# A nanobody against a Vibrio DUF2867 domain-containing protein

Target, the Vibrio DUF2867 protein or one domain of it: MTQIHSVPLPSQSALFGRQQKRGFSDALRFEITDTNRTPSEVYVDVFGHLPKSVEKLMALRNVLVKPFGFAISAGKVALNAQQLREGKGIGLHHVESLCADEIICSTEDKHMRVSLSIVKHAPGQFTLSTLVNTHTWIGYLYLLAIIPFHKVIALGSLRSMLNRVANAVHS

Starting binder, a nanobody (VHH) of 114 residues: QVQLVESGGGLVQVGGSLRLSCVVSGSISSLSSMGWYRQAPGKRREMVADIFGNGNTFYAGSVKGRFTISRDNAKKTSYLQMNNVKPEDTGVYYCRLWNYGSYWGQGTQVTVSS

Backbone model:
């Protein structure tokens, strides 16, 4: 369960090649033992059960960035795979694209568009991709400041999900 | 089996307009992303425009403001409206669909004449 690999954005993804001049992208490849999971279900598995430390960081981020016009969430929003499959946005997770092997959700404000993708390569094999394109220099400065935190949060969220899936299989 | 068929290519004068169509056969999600690419002689295939399932679009800088991508989900069709065409727009235009990887059409030739 330690097989999370940093990889380039997969060419299979609709996000491939879409990073603009003042943008950022990265991707993490991983495997899960449940070969019946869909991209929407994995998306909820990762982003619907964030660690409490991540939730506190998001609350602090929202307070600090509100005067500058960044998108914020009013509170916790329970992610639901059925609603995502129906194309319904939930909180900051607006469905941008959905097919059998990929879900893309995004949020956009005056400073940036952030897109998150789960791509299924094979049963149980996925890549989580992040793409950020900025619209303003303030958005770009914010992006540069948060890149190291994003990497920690993305890895932590994936590891938390993998531990939950491993425990469910053994129960 | 998913198949993509492009149509609408041909000869067009500089400054003119042309509309390309791509019809998808087979079962696809209405939220699947679709796109158009082109390849000029001696050059690599390049992205022209994408349209995502939610209607969001992305354009290459060289066509922004001149080309418009749209889709009709009921007809499983994407459209590329090419306005104010330039000689640099000459090439073979390919439709792309993101579904279990990528599907490509056979291509349709667009030739911009002066």
């Amino acid at each position: 369960m330690t097989q999370i690999h940093s990889v380039p954005l997969p060419s299979q993804s609709a996000l491939f090649g879409r990073q603009q001049k003042r943008g950022f992208s990265d991707a993490l490849r991983f495997e899960i033992t449940d070969t019946n999971r869909t991209p929407s279900e994995v998306y909820v598995d990762v982003f619907g059960h964030l660690p409490k430390s991540v939730e506190k960081l998001m609350a602090l981020r929202n307070v600090l960035v509100k005067p500058f016009g960044f998108a914020i969430s009013a509170g916790k929003v329970a992610l639901n795979a059925q609603q995502l499959r129906e194309g319904k946005g939930i909180g900051l997770h607006h469905v941008e694209s959905l097919c059998a092997d990929e879900i893309i959700c995004s949020t956009e404000d005056k400073h940036m568009r952030v897109s998150l993708s789960i791509v299924k390569h094979a049963p149980g094999q996925f890549t989580l991709s992040t793409l950020v394109n900025t619209h303003t220099w303030i958005g770009y400065l914010y992006l540069l400041a948060i890149i190291p935190f994003h990497k920690v949060i993305a890895l932590g969220s994936l590891r938390s999900m993998l531990n939950r899936v491993a425990n469910a299989v053994h129960s | 089996q998913v198949q993509l068929v492009e149509s609408g290519g041909g000869l067009v004068q500089v400054g003119g307009s042309l509309r390309l169509s791509c019809v998808v056969s087979g079962s696809i999600s209405s939220l699947s992303s679709m796109g158009w690419y082109r390849q000029a002689p001696g050059k690599r295939r390049e992205m022209v425009a994408d349209i995502f399932g939610n209607g969001n679009t992305f354009y290459a800088g060289s066509v922004k403001g001149r080309f418009t991508i749209s889709r009709d989900n009921a007809k499983k069709t994407s459209y590329l409206q090419m306005n104010n065409v330039k000689p640099e727009d000459t090439g073979v235009y390919y439709c792309r669909l993101w579904n279990y990887g990528s599907y490509w059409g056979q291509g349709t030739q667009v030739t911009v004449s002066s």

The site combined a target strand around V95–C99 with loop residues, including S11–A14, G17, R18, Q20, G87, A100 and D101. Target R113 lay on another strand. Residues are numbered sequentially along each chain, without an antibody numbering scheme.

All structures and binding outcomes here were predicted by computation, and none was measured. Each design carried one mutation in the binder and was compared with the parent, the best design up to that point.

## Contacts across the three CDRs

L31→V, in CDR1, ranked worse than the starting binder. The leucine had packed against target L98, while its backbone hydrogen-bonded to target S97 and L98. The valine variant could not be placed reliably on the target. Valine is also hydrophobic, but it is shorter and branches next to the backbone, so it may have lacked the reach or shape for this spot.

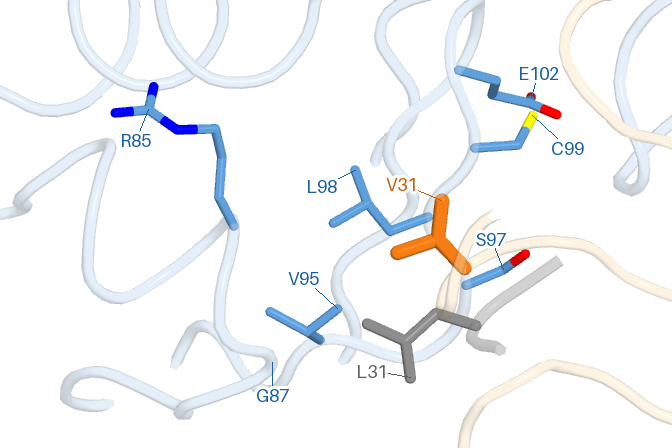
L31→V laid onto the parent's pose near target S97 and L98, with the old side chain gray, the new one orange and target residues blue. Only one of the repeated predictions is pictured each time, with dashes for its possible hydrogen bonds; only those that persist from model to model count as bonds in the text.

Computed binding went down with G53→N, in CDR2. The glycine had formed a backbone-to-backbone hydrogen bond with target E96, and the variant's binding mode was uncertain. Glycine takes little room and permits unusual backbone angles, and either property could have mattered so close to the target strand.

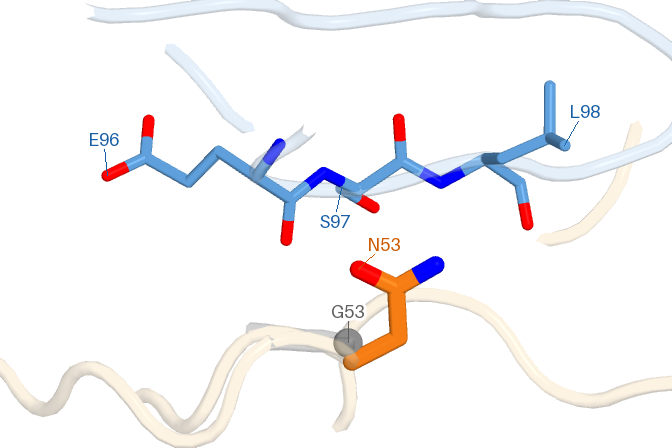
G53→N laid onto the parent's pose beside target E96, S97 and L98.

W98→T, in CDR3, underperformed in silico. The tryptophan had rested against target A14, whereas the threonine design had no dependable docking arrangement. A small polar side chain probably could not cover this loop as the broad indole ring had. The starting binder remained the parent.

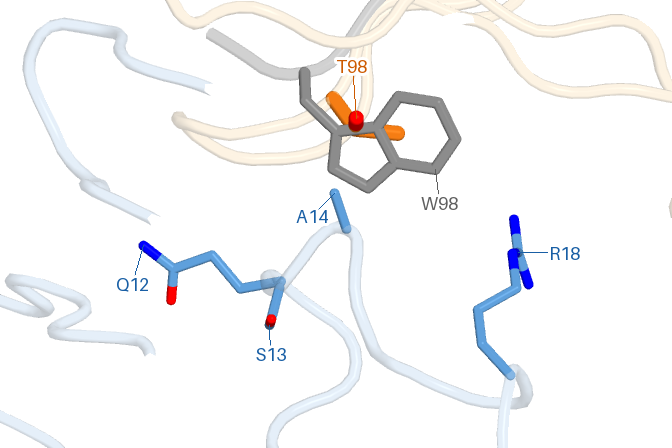
W98→T laid onto the parent's pose, with target Q12, S13, A14 and R18.

## Binder positions 54 and 100

N54→R, in CDR2, ranked better and was carried forward. Like the asparagine, the arginine packed on target E96 and paired with its backbone. It also made hydrogen bonds to the backbone of target G87 and V95.

Arginine is long and rich in hydrogen-bond donors, which suits exposed carbonyl groups. No salt bridge with E96 appeared, so the benefit plausibly came from reaching the target backbone. The design advanced even though binder S32 lost its backbone bond to target L98 and binder N56 lost its hydrogen bond to target E96.

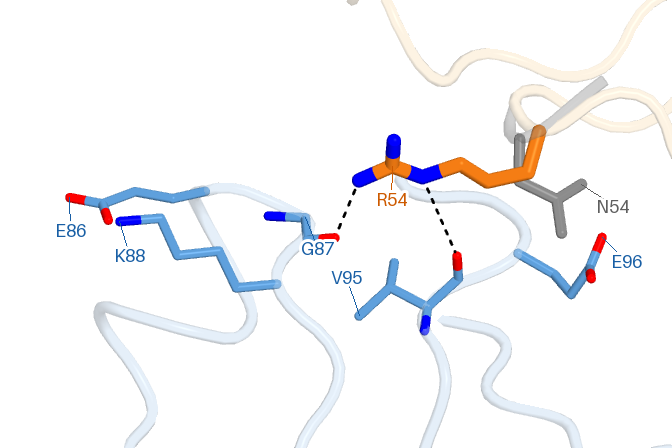
N54→R with target E86, G87, K88, V95 and E96.

With Y100→T, in CDR3, computed binding went up, and this design became the parent. The tyrosine had packed on target A100, while the threonine only grazed target A100 and D101. The contacts did not explain the gain, although they suggested that an aromatic ring was unnecessary here.

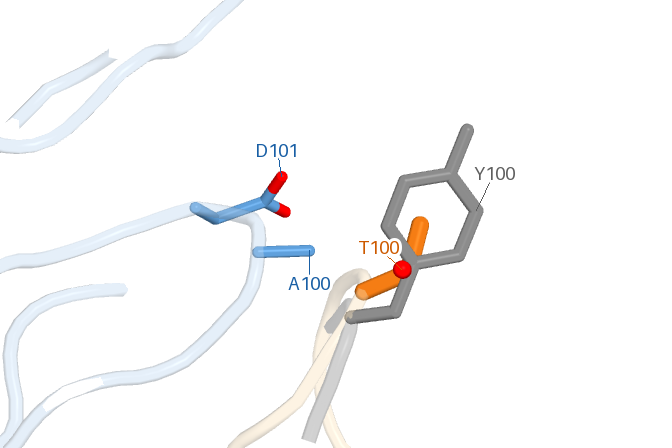
Y100→T beside target A100 and D101.

## CDR1 against target L98

L31→R ranked far worse than the N54→R/Y100→T parent. The leucine had still been packing on target L98 and making its backbone bonds to the strand, but no convincing complex emerged with arginine. A charged group was probably a poor partner for a hydrophobic contact.

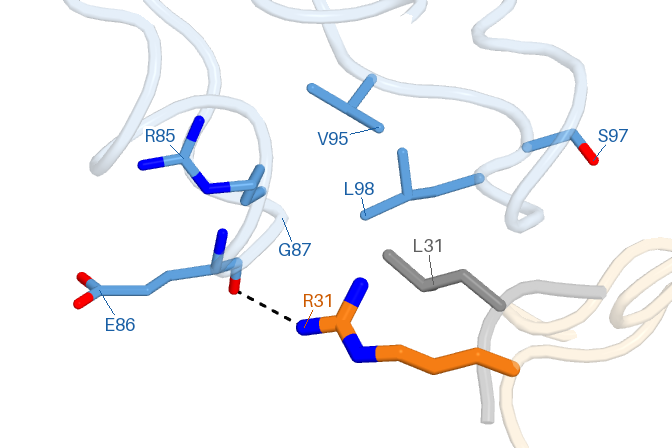
L31→R near target R85, G87, V95, S97 and L98.

Computed binding fell sharply with L31→Q. The position of this variant on the target was also unresolved. Glutamine is neutral and fairly close to leucine in size, so charge alone could not account for the sensitivity of this position. Its polar amide likely made a poor substitute for leucine's nonpolar tip against target L98.

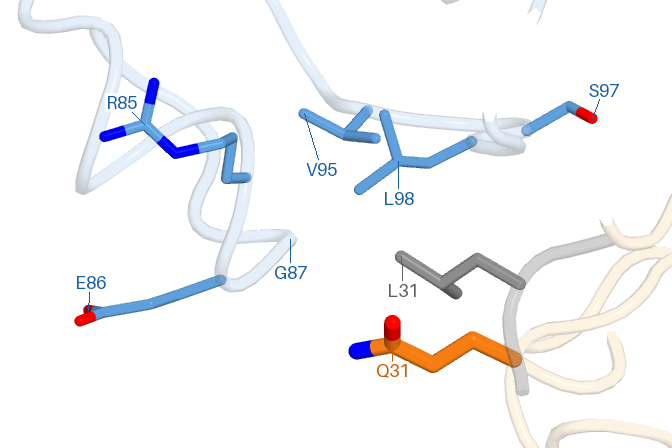
L31→Q near target G87, V95, S97 and L98.

L31→V, now made in this newer parent, underperformed by a wide margin in silico. Again no reliable arrangement replaced the leucine's contacts with target S97 and L98. Taken together, the substitutions suggested that position 31 needed both a nonpolar surface and something like leucine's length and shape. Leucine was retained.

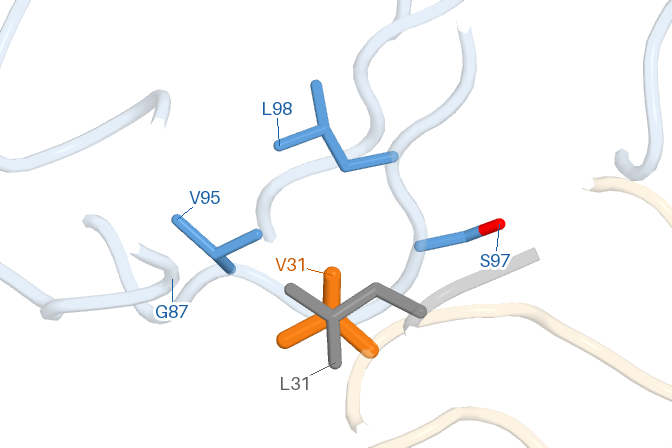
L31→V with target G87, V95, S97 and L98.

## Contacts with target R18 and D101

F58→D, in CDR2, ranked far below the parent. The phenylalanine had packed against target R18, and the aspartate variant gave no trustworthy complex. An acid might seem a natural partner for arginine, but an aromatic face can lie along both its aliphatic stem and its flat charged end. Aspartate offered no such surface, and binder D50, which formed a salt bridge with R18 in the starting design, already supplied a negative charge nearby.

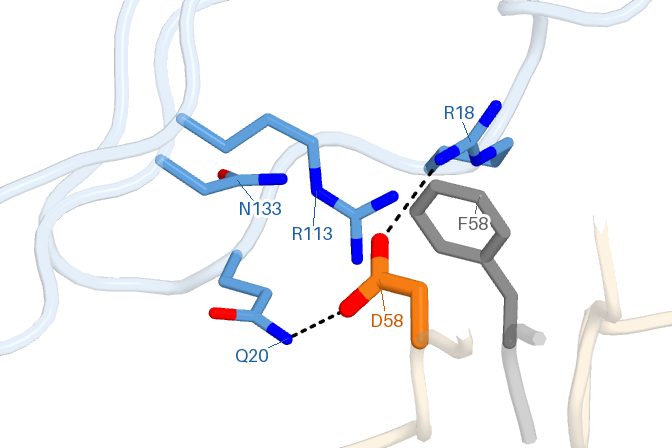
F58→D with target R18, Q20, R113 and N133.

G101→R, in CDR3, brought a large drop in computed binding. The binder's glycine had hydrogen-bonded through its backbone to target D101. The variant was not placed with confidence, so there was no evidence of a new salt bridge. The bulky side chain may have crowded the contact or altered the loop's shape. Neither this mutation nor F58→D was kept.

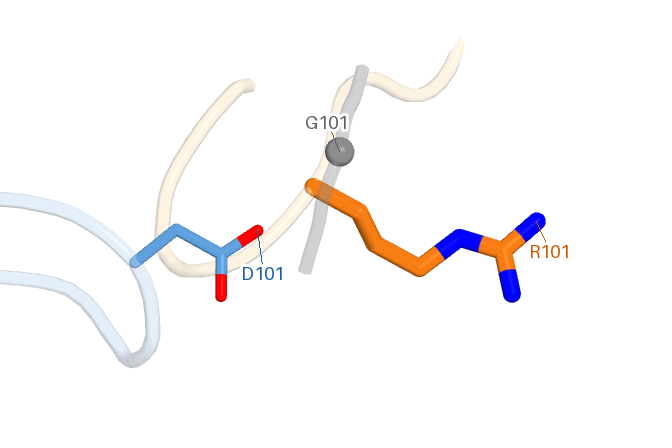
Binder G101→R laid onto the parent's pose beside target D101.

## CDR2 along the target strand

G53→Q underperformed heavily in silico. In this parent, the glycine backbone hydrogen-bonded to both target E96 and S97. With glutamine, the binding mode became uncertain, consistent with a side chain interfering with the close approach of the two chains.

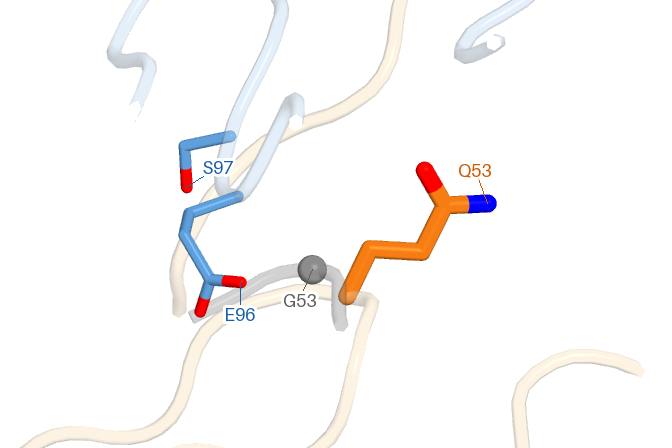
G53→Q laid onto the parent's pose next to target E96 and S97.

G53→R ranked far worse, leaving the parent unchanged. The glycine's bonds to target E96 and S97 gave way to no well-defined interface, despite the possible attraction between arginine and glutamate. Since asparagine, glutamine and arginine had all lowered computed binding, the likeliest constraint was space or backbone geometry.

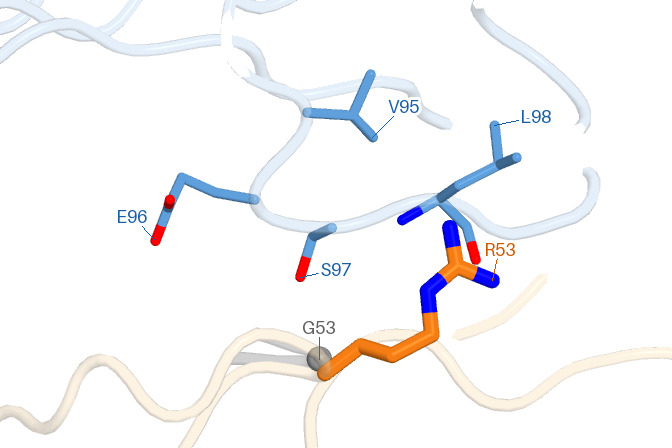
G53→R laid onto the parent's pose along target V95, E96, S97 and L98.

F52→A, in CDR2, outperformed the parent in silico and took its place. The phenylalanine had packed on target A14, L15, E96 and I104, whereas the alanine touched only E96.

The surrounding contacts shifted as well. Binder F58 gained packing against target E96 and R113. In the framework, binder M47 moved from target R18 to G17, and binder Y37 lost its hydrogen bond to R18. Removing the ring may have let the surfaces settle into a better fit. A side chain with many neighbors was therefore not necessarily the most suitable one.

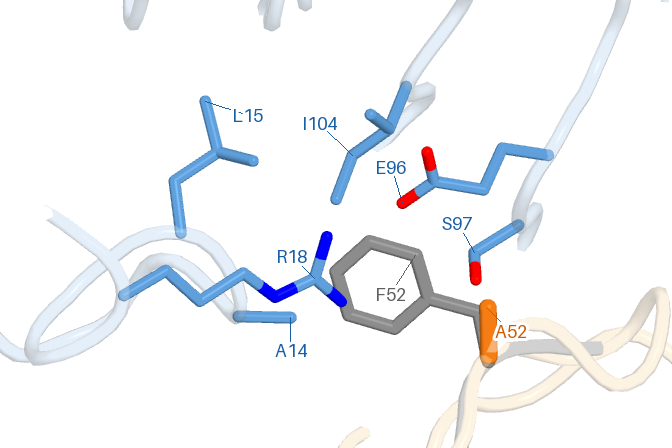
F52→A with target A14, L15, R18, E96, S97 and I104.

## Binder positions 59 and 32

Y59→P, in CDR2, left computed binding about level with the new parent and was not adopted. The tyrosine's backbone had hydrogen-bonded to target Q20, while the proline, which has no backbone NH to donate, made no consistent target contact. That bond apparently contributed little, or its loss was offset in some way.

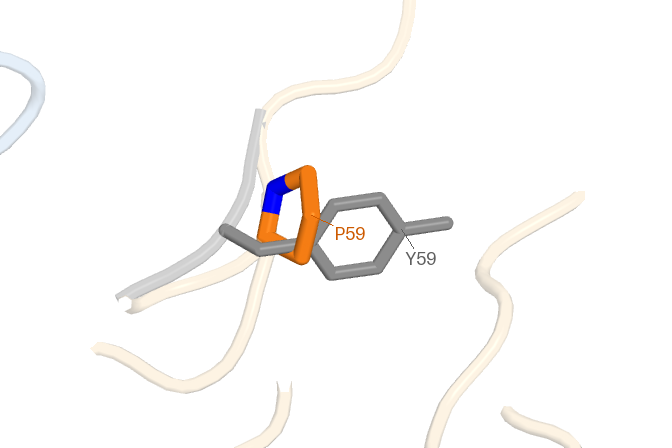
Y59→P, with no target residue close enough to be drawn.

S32→T, in CDR1, ranked about the same, and serine stayed. Both residues only brushed target L98 and C99. Threonine's extra methyl group seemed to find neither useful packing nor an obstacle.

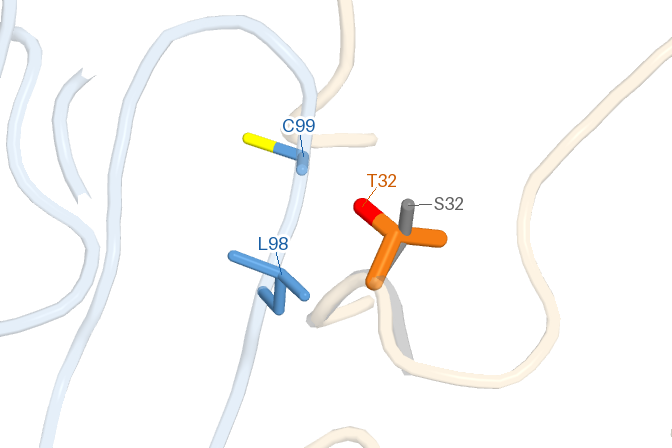
S32→T near target L98 and C99.

## The resulting complex

The best design overall was F52→A/N54→R/Y100→T. It ranked far better than the starting binder, although its predicted interface was only moderately confident.

Its sequence: QVQLVESGGGLVQVGGSLRLSCVVSGSISSLSSMGWYRQAPGKRREMVADIAGRGNTFYAGSVKGRFTISRDNAKKTSYLQMNNVKPEDTGVYYCRLWNTGSYWGQGTQVTVSS

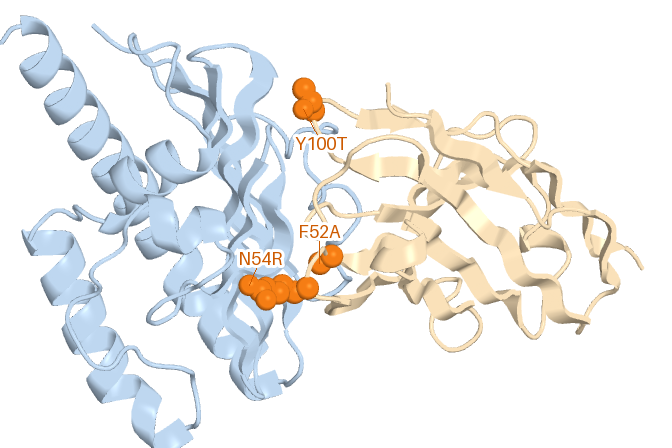
The whole final complex, with the target pale blue, the binder pale orange and the side chains that differ from the start as orange spheres.

## What the target asks of a binder

The predictions favored close backbone pairing with the target strand at E96–L98. On the binder, this went with leucine at 31 to pack on target L98, glycine at 53 to approach the strand, and arginine at 54 to reach the backbone of target G87 and V95. A small side chain, alanine, was preferred to phenylalanine at 52.

Around that strand, the predictions favored aromatic surfaces at two binder positions: F58 against target R18, E96 and R113, and W98 against target S13 and A14, with a hydrogen bond to the backbone of Q12. Glycine suited binder position 101 beside target D101, and threonine outranked tyrosine at 100.

Binder S33, D50 and R96 kept polar contacts with target S97, R18 and S11, respectively, but their importance was not tested. Binder positions 32 and 59 tolerated the one substitution tried at each.

The changes to avoid, by these predictions, were shorter or polar replacements for binder L31, larger residues at G53 or G101, and small polar replacements for F58 or W98. An opposite charge nearby on the target was not, on its own, a reason to expect stronger binding.